Mutating a nanobody against a LuxR family regulator

The nanobody in this example covers a patch formed by two helices and their adjoining loops on a LuxR family two-component transcriptional regulator from Chitinophagaceae. Here a methionine and an isoleucine offer a hydrophobic surface, bordered by lysines and an aspartate. All structures and binding effects described are computed, and none is measured.

Target sequence: MKIILADDHNVLRKGLIMILEKAFPSAEIEEVSEGTDLIKKVMKQKWDIIISDISMPGLSGIDAIKQIKDISPHIPILVLSTHAPEQYALRAIRAGASGYLTKESAPEELLTAINTLLRGKKYITPEVAEILAEAYGDDFEKAPHEQLSDREFQVLQLIIKGKTISEISEALSLSVNTISTYKARILSKMHVHNNAELIKYAIDNNLM

Starting nanobody: EVQLVESGGGLVQAGGSLRLSCVASGITISTRAMAWYRQPPGNERDWVATIYRGIIGYADSVKGRFTVSRDNAKNTLYLQMNSLEPEDTATYYCWDQRSDIWGQGTLVTVSS

The two are predicted to dock like this:
């Protein structure tokens, strides 16, 4: 069995590998810390499970999911995130993810999720199932933040956390000019004029 | 039905060059993650190179000597092998990651 774990947080990544080695002693487990390296590993060989942080350097986690599914549509992808599960879980599942865990719950839920995915099933918690059910029923009345592209939403989340344009540029490996363009699009689509209004919107809509 | 057919193998002296071809049918290679592997006599298959759109990877043992490319109009994957060494002697296979289909292979023999 071949498992790849992609996460830029060294302590969590090592802890999860220990859990996997104990549960699957004959498994071949590889690790990467960047989205581009994950794609290269998927190009190179078949994998039985991919476990990926959504917030790695280089390539957006949502874009990585899309590329992996374009390369190999049947590989189950388990996404790990520190973000609130609502909107990120929806976008991850729409991109082709097979399951979604928070990093906080991953040590307790990882093996259950993996066994579910190995049986060809999705790992959908009740919280995520509720989010999916609401999105399915409400396609024509989406909130402004739900209409953002995946990259715009990623930039919004970093702005809400108080990151500067320069910090976002570094975190996403995009130019400052590109981040400024995304911010302008976010402000336009959200019908707000500045970061203070974005933060107020985020509080009012449970995005923080 | 996916089919991959390798050609271009043969006997070459050390320091020489060969270009391998893999003609694909049943898929459009421009959208696929494709790879070259090789199997030295009496050994397991080893990864050589991968290509997916603009992303290319090489095994350390072939970096700088081998180049993977494709011709989308001919639906053909190439492996240009330069500065060949006797250790490059192997049967070379192309592989489509998505279908898990392998070609029949083409033998490359590099003599001293």
């Amino acid at each position: 069995m071949k498992i790849i774990l992609a996460d830029d947080h060294n302590v969590l990544r090592k802890g999860l590998i220990m859990i996997l080695e104990k549960a699957f002693p004959s498994a071949e487990i590889e690790e990467v810390s960047e989205g581009t390296d994950l794609i290269k590993k998927v190009m190179k060989q078949k994998w039985d499970i991919i476990i990926s942080d959504i917030s790695m350097p280089g390539l957006s986690g949502i874009d990585a999911i899309k590329q992996i599914k374009d390369i190999s549509p049947h590989i189950p992808i388990l996404v790990l995130s520190t973000h609130a599960p609502e909107q990120y879980a929806l976008r991850a599942i729409r991109a082709g993810a097979s399951g979604y865990l928070t990093k906080e719950s991953a040590p307790e839920e990882l093996l259950t999720a993996i066994n579910t995915l190995l049986r060809g099933k999705k790992y959908i918690t009740p919280e995520v199932a509720e989010i999916l059910a609401e999105a399915y029923g409400d396609d024509f009345e989406k909130a402004p933040h739900e209409q953002l592209s995946d990259r715009e939403f990623q930039v919004l989340q970093l702005i809400i956390k108080g990151k500067t344009i320069s910090e976002i540029s570094e975190a996403l490996s995009l130019s400052v000019n590109t981040i400024s363009t995304y911010k302008a699009r976010i402000l336009s689509k959200m019908h707000v004029h500045n970061n203070a209004e974005l933060i107020k919107y985020a509080i009012d809509n449970n995005l923080m | 039905e996916v089919q991959l057919v390798e050609s271009g193998g043969g006997l070459v002296q050390a320091g020489g060059s060969l270009r391998l071809s893999c003609v694909a049918s049943g898929i459009t290679i421009s959208t696929r993650a494709m790879a070259w592997y090789r199997q030295p006599p009496g050994n397991e298959r080893d990864w050589v190179a991968t290509i997916y759109r603009g992303i290319i990877g090489y095994a350390d043992s072939v970096k700088g000597r081998f180049t993977v490319s494709r011709d989308n109009a001919k639906n053909t994957l190439y492996l240009q092998m330069n500065s060949l060494e006797p250790e490059d002697t192997a049967t070379y296979y192309c592989w489509d990651q998505r279908s898990d289909i392998w070609g029949q292979g083409t033998l490359v023999t590099v003599s001293s």

Numbering runs sequentially along each chain, without an antibody scheme. Each variant is made from, and compared with, the best design so far, called the reference. Mutations are always in the binder.

Carrying D100K, the binder is predicted to attach far less firmly. Asp100 in CDR3 lies against target Lys46, so a lysine here probably brings like charges together. No reliable binding pose emerges, and the starting design remains the reference.

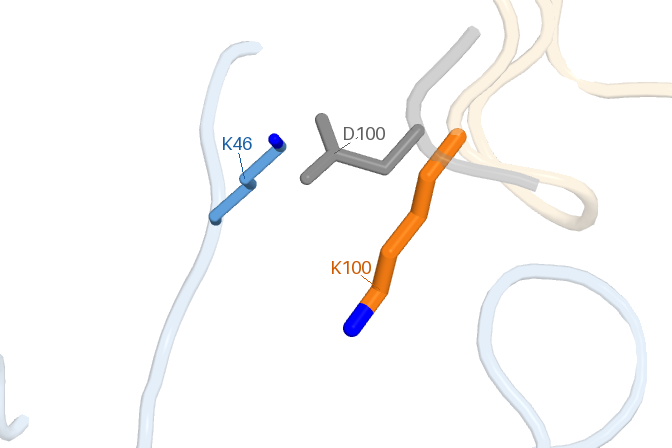
D100K near target Lys46, with the old side chain in gray, the new one in orange and the target in blue. Throughout, dashed lines are the polar contacts of just the one model drawn; the discussion ignores those that don't recur across predictions.

On this prediction, I51S/R53Y would make binding much weaker. In CDR2, Ile51 only grazes target Met43, while Arg53 forms a salt bridge with target Asp70. The variant has no dependable pose. Losing the charge pair is a plausible cause, although the two mutations cannot be separated.

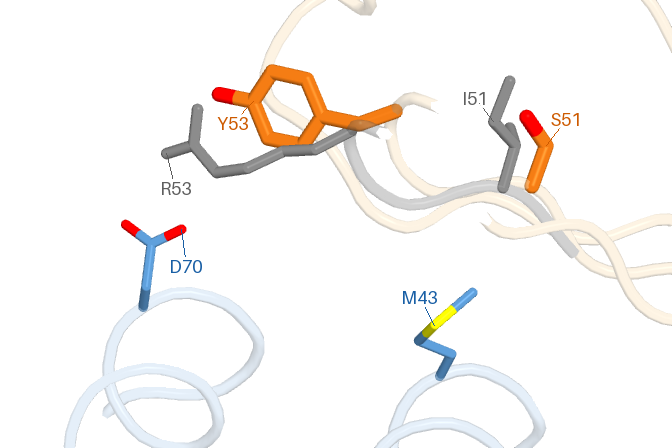
I51S/R53Y with target Met43 and Asp70.

The sequence containing A33S/R98K is predicted to bind more tightly and becomes the reference. In CDR1, Ala33 touches target Met43 and Ile71; serine keeps only Ile71, while binder Gln97 gains contact with Met43. In CDR3, Lys98 rests on target Pro73 as arginine does, and adds a hydrogen bond between its backbone and that of Ile71. Either mutation could be responsible.

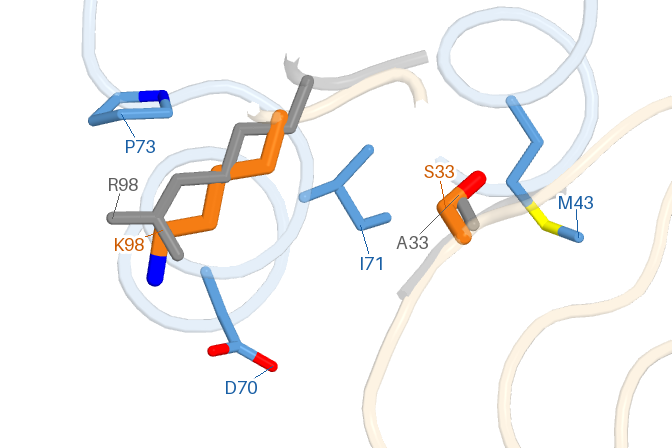
A33S/R98K with target Met43, Asp70, Ile71 and Pro73.

After I51W, the computed affinity is much lower. Isoleucine's slight contact with target Met43 gives way to a tryptophan with no lasting contact, and binder Gln97 loses its hydrogen bond to the backbone of target Gln45. The bulky ring may disturb the binder's own packing.

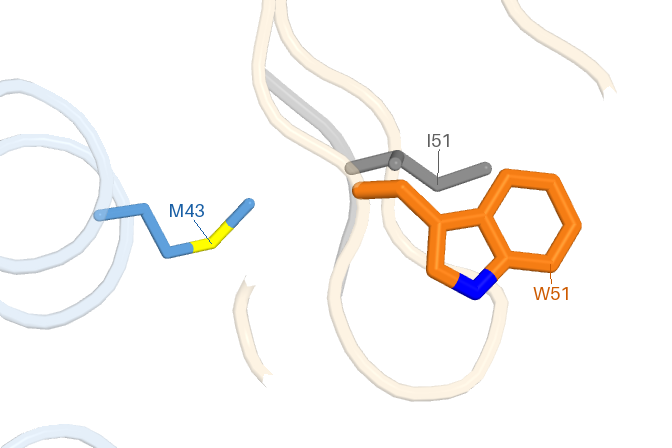
I51W beside target Met43.

Carrying T31S/I55K, the binder is expected to attach less firmly. Position 31 in CDR1 only brushes target Asp70 with either residue. Ile55 in CDR2 lies against target Lys40 and Met43, whereas lysine keeps only Met43, perhaps repelled by Lys40. Binder Lys98 gains a salt bridge to Asp70, but binder Gln97 loses its bond to target Gln45.

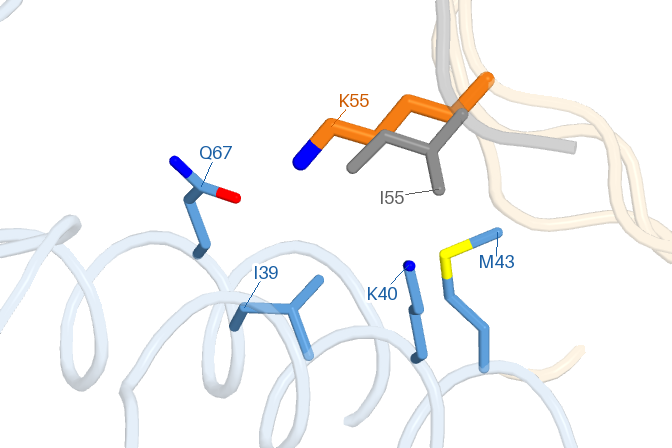
I55K with target Ile39, Lys40, Met43 and Gln67.

In the model, S33L/Y52F makes binding far weaker. Ser33 sits against target Ile71, while Tyr52 in CDR2 covers target Met43 and Ile71 and hydrogen-bonds to Asp70. The variant cannot be placed with confidence. Leucine may crowd the interface and phenylalanine lacks the hydroxyl, so either could be at fault.

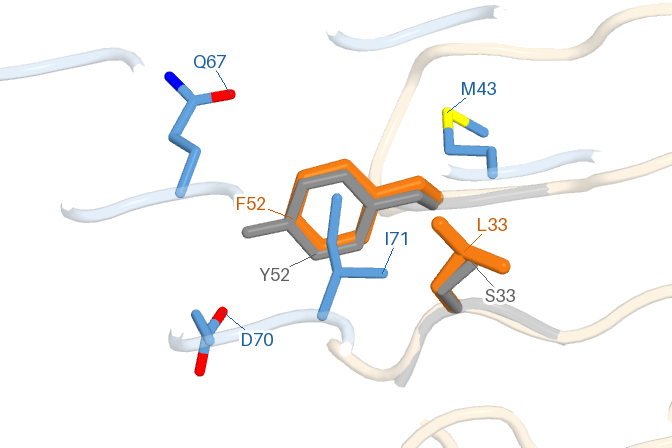
S33L/Y52F laid onto the reference pose, with target Met43, Gln67, Asp70 and Ile71.

The sequence containing S30E/K98R binds with about the same predicted tightness, and the reference stands. Position 30 in CDR1 makes no stable contact in either form. Arg98 keeps lysine's contacts with target Ile71 and Pro73 and adds hydrogen bonds to the backbone of target Lys69 and Asp70, without evident benefit. Since restoring arginine seems to cost little, Ser33 is the likelier source of the earlier gain.

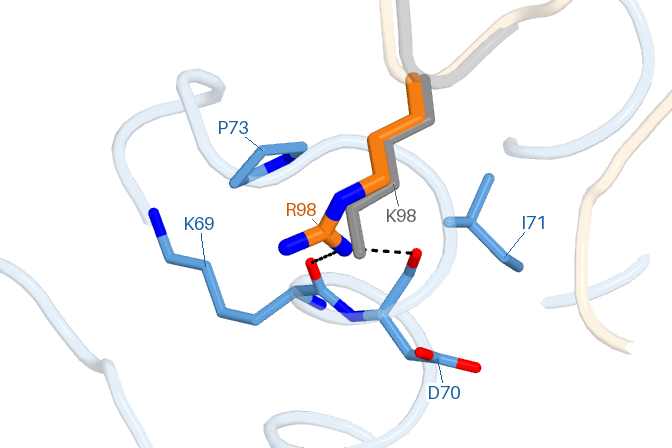
K98R with target Lys69, Asp70, Ile71 and Pro73.

After Y52V, the predicted affinity is far lower. Valine is probably too short to replace the ring's packing on target Met43 and Ile71, and its side chain cannot hydrogen-bond to Asp70. This mutation alone leaves no reliable pose, which marks Tyr52 as a likely anchor.

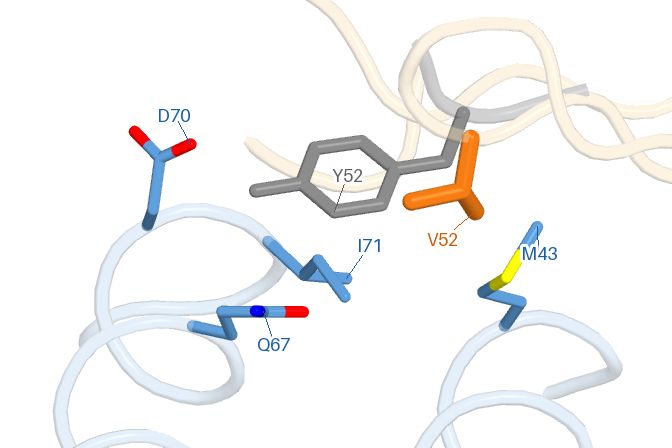
Y52V laid onto the reference pose, with target Met43, Gln67, Asp70 and Ile71.

Carrying T31Y/I55E, the modelled binder attaches less firmly. Position 31 loses its faint touch on target Asp70, and position 55 loses its packing against target Lys40 and Met43. Glutamate forms no lasting pair with Lys40, which suggests that this spot rewards packing more than complementary charge.

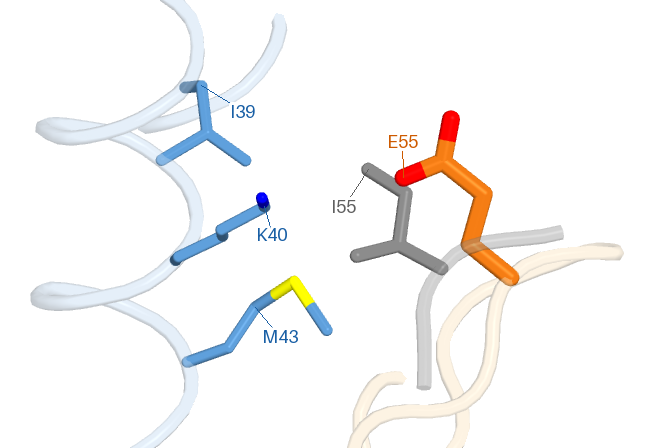
I55E with target Ile39, Lys40 and Met43.

On this prediction, S33W would make binding much weaker. The small serine fits against target Ile71, but with tryptophan no convincing pose is found. As with the leucine variant, the simplest inference is a lack of room.

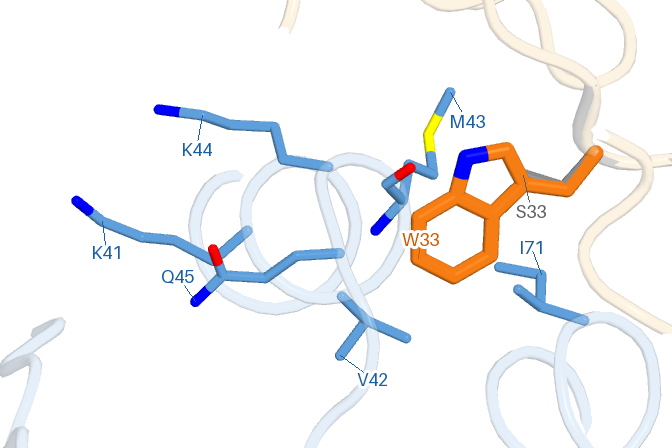
S33W laid onto the reference pose, with target Lys41 through Gln45 and Ile71.

The sequence containing Q97H is computed to bind more tightly and becomes the reference. Like glutamine, His97 in CDR3 hydrogen-bonds to the backbone of target Val42 and Gln45 and contacts Met43 and Ile71. It also packs against target Gln45 and Lys46. The flat, polar ring seems to fill the site better, outweighing the loss of binder Lys98's backbone bond to Ile71.

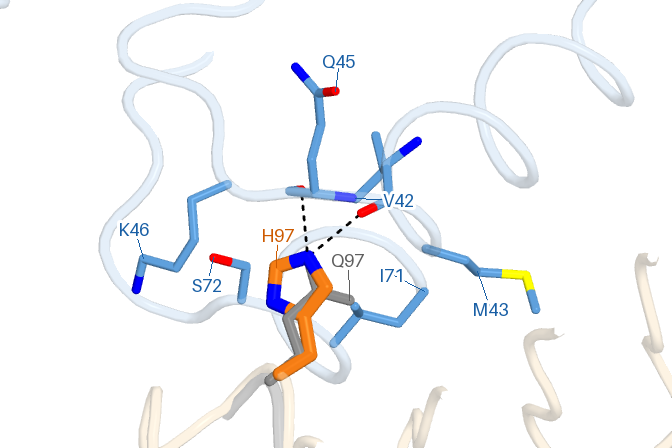
Q97H with target Val42, Met43, Gln45, Lys46, Ile71 and Ser72.

After W95G/H97V, the expected affinity is far lower. Glycine removes the CDR3 ring that lies on target Gln45 and Lys46, and valine has no polar group to replace histidine's hydrogen bonds. The pose becomes uncertain, and each mutation's share of the loss is unknown.

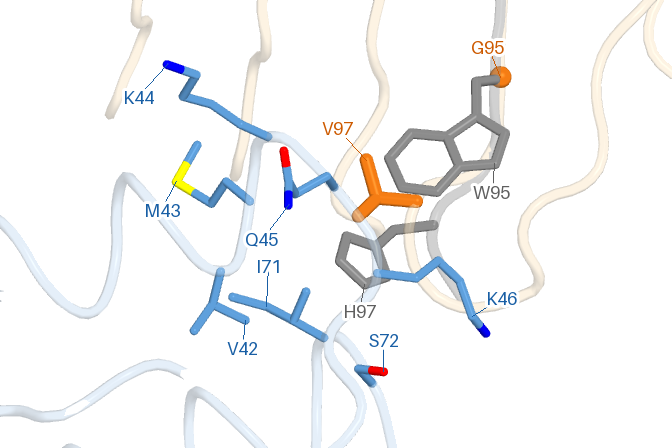
W95G/H97V laid onto the reference pose, with target Val42 through Lys46, Ile71 and Ser72.

Carrying T50S, the binder is predicted to attach more firmly, and this variant becomes the reference. Thr50 in CDR2 rests against target Met43. Serine keeps that contact and adds a hydrogen bond to the Met43 backbone, perhaps because removing the methyl group frees the hydroxyl to turn toward it.

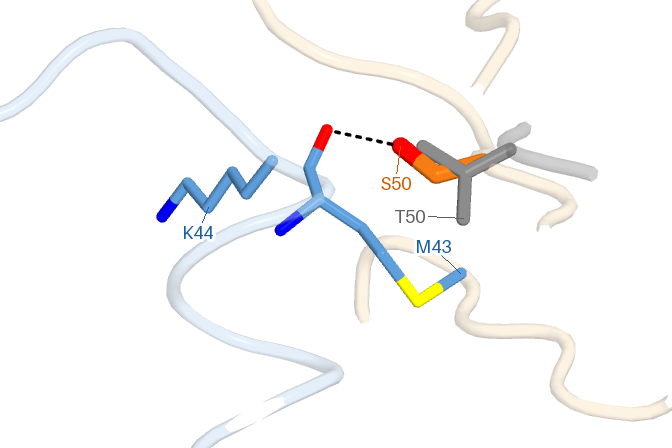
T50S with target Met43 and Lys44.

By this calculation, H97L/D100Y would make binding far weaker. Leucine cannot reproduce histidine's side-chain hydrogen bonding, and tyrosine cannot form the salt bridge that Asp100 now makes with target Lys46. No trustworthy pose remains, consistent with a need for polar contacts in CDR3.

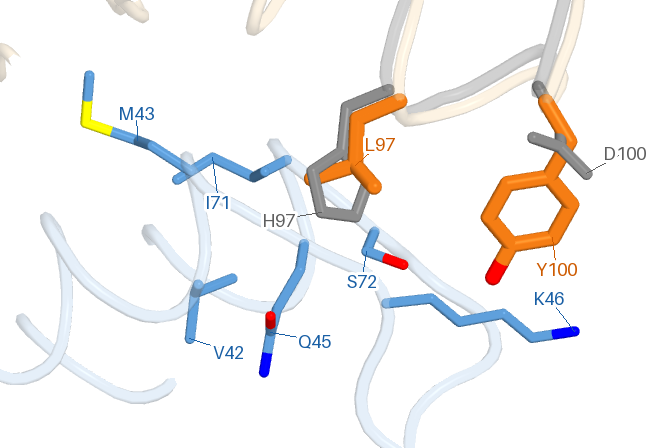
H97L/D100Y with target Val42, Met43, Gln45, Lys46, Ile71 and Ser72.

The sequence containing I55D/K98Y binds much more loosely in the model. Ile55 now spans target Ile39, Lys40 and Met43, but aspartate reaches only Met43. Tyr98 keeps target Pro73, adding contact with Asp70 and a backbone bond to Ile71. Meanwhile binder His97 trades its packing on target Gln45 and Lys46 for Ser72. The losses appear to outweigh the gains.

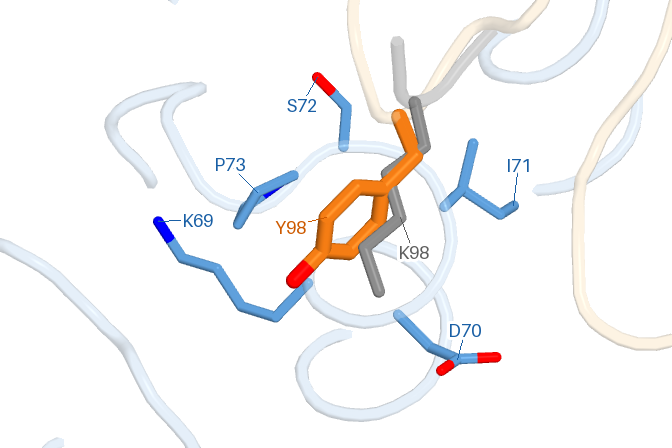
K98Y with target Lys69 through Pro73.

After I55T/K98R, the predicted affinity is about the same, and the reference is retained. Thr55 gives up target Ile39 but holds Lys40 and Met43, while Arg98 touches target Pro73 as lysine does. Threonine is uncharged and branched like isoleucine, which may explain why it is tolerated.

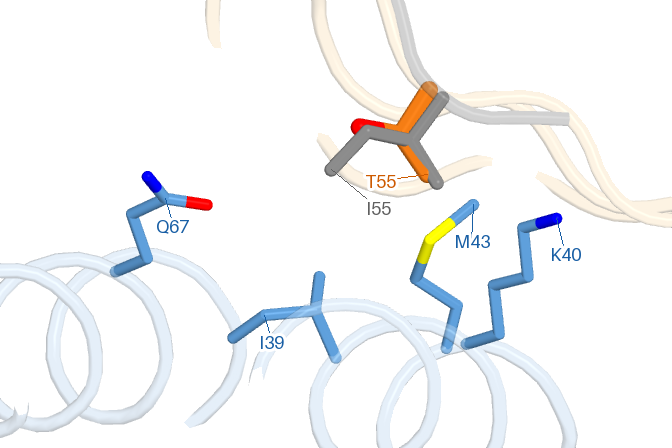
I55T with target Ile39, Lys40, Met43 and Gln67.

The best design overall carries A33S/T50S/Q97H/R98K. It is predicted to bind far better than the starting nanobody, and its interface is modelled with confidence.

Final nanobody: EVQLVESGGGLVQAGGSLRLSCVASGITISTRSMAWYRQPPGNERDWVASIYRGIIGYADSVKGRFTVSRDNAKNTLYLQMNSLEPEDTATYYCWDHKSDIWGQGTLVTVSS

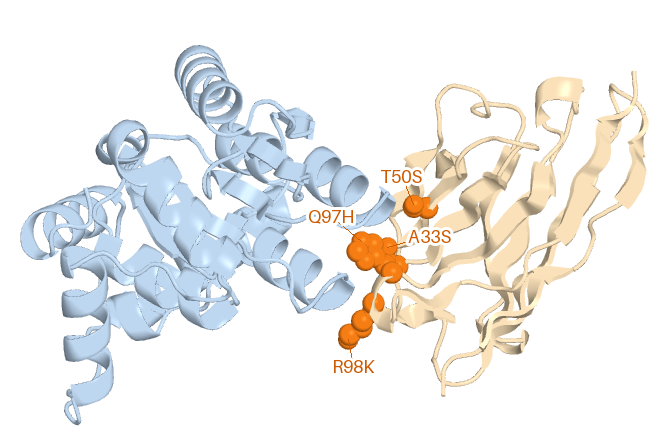
The whole final complex, with the target in pale blue, the binder in pale orange and the side chains that differ from the start as orange spheres.

The predictions favor a binder that surrounds target Met43 and Ile71 with side chains able both to pack and to hydrogen-bond. Tyr52 and His97 do both, a small serine suits position 33, and Ser50 reaches the target backbone. Around this core, binder Arg53 pairs with target Asp70 and binder Asp100 with target Lys46. Binder Trp95 covers the adjoining target loop, while framework Tyr37 and Trp47, never varied here, hold target Lys44.

Binder position 55 does best with an uncharged, branched residue, and position 98 accepts lysine or arginine. The predictions argue against bulk at 33 or 51, charge at 55, purely hydrophobic replacements at 52 or 97, and loss of either salt bridge, although several of these lessons rest on paired mutations.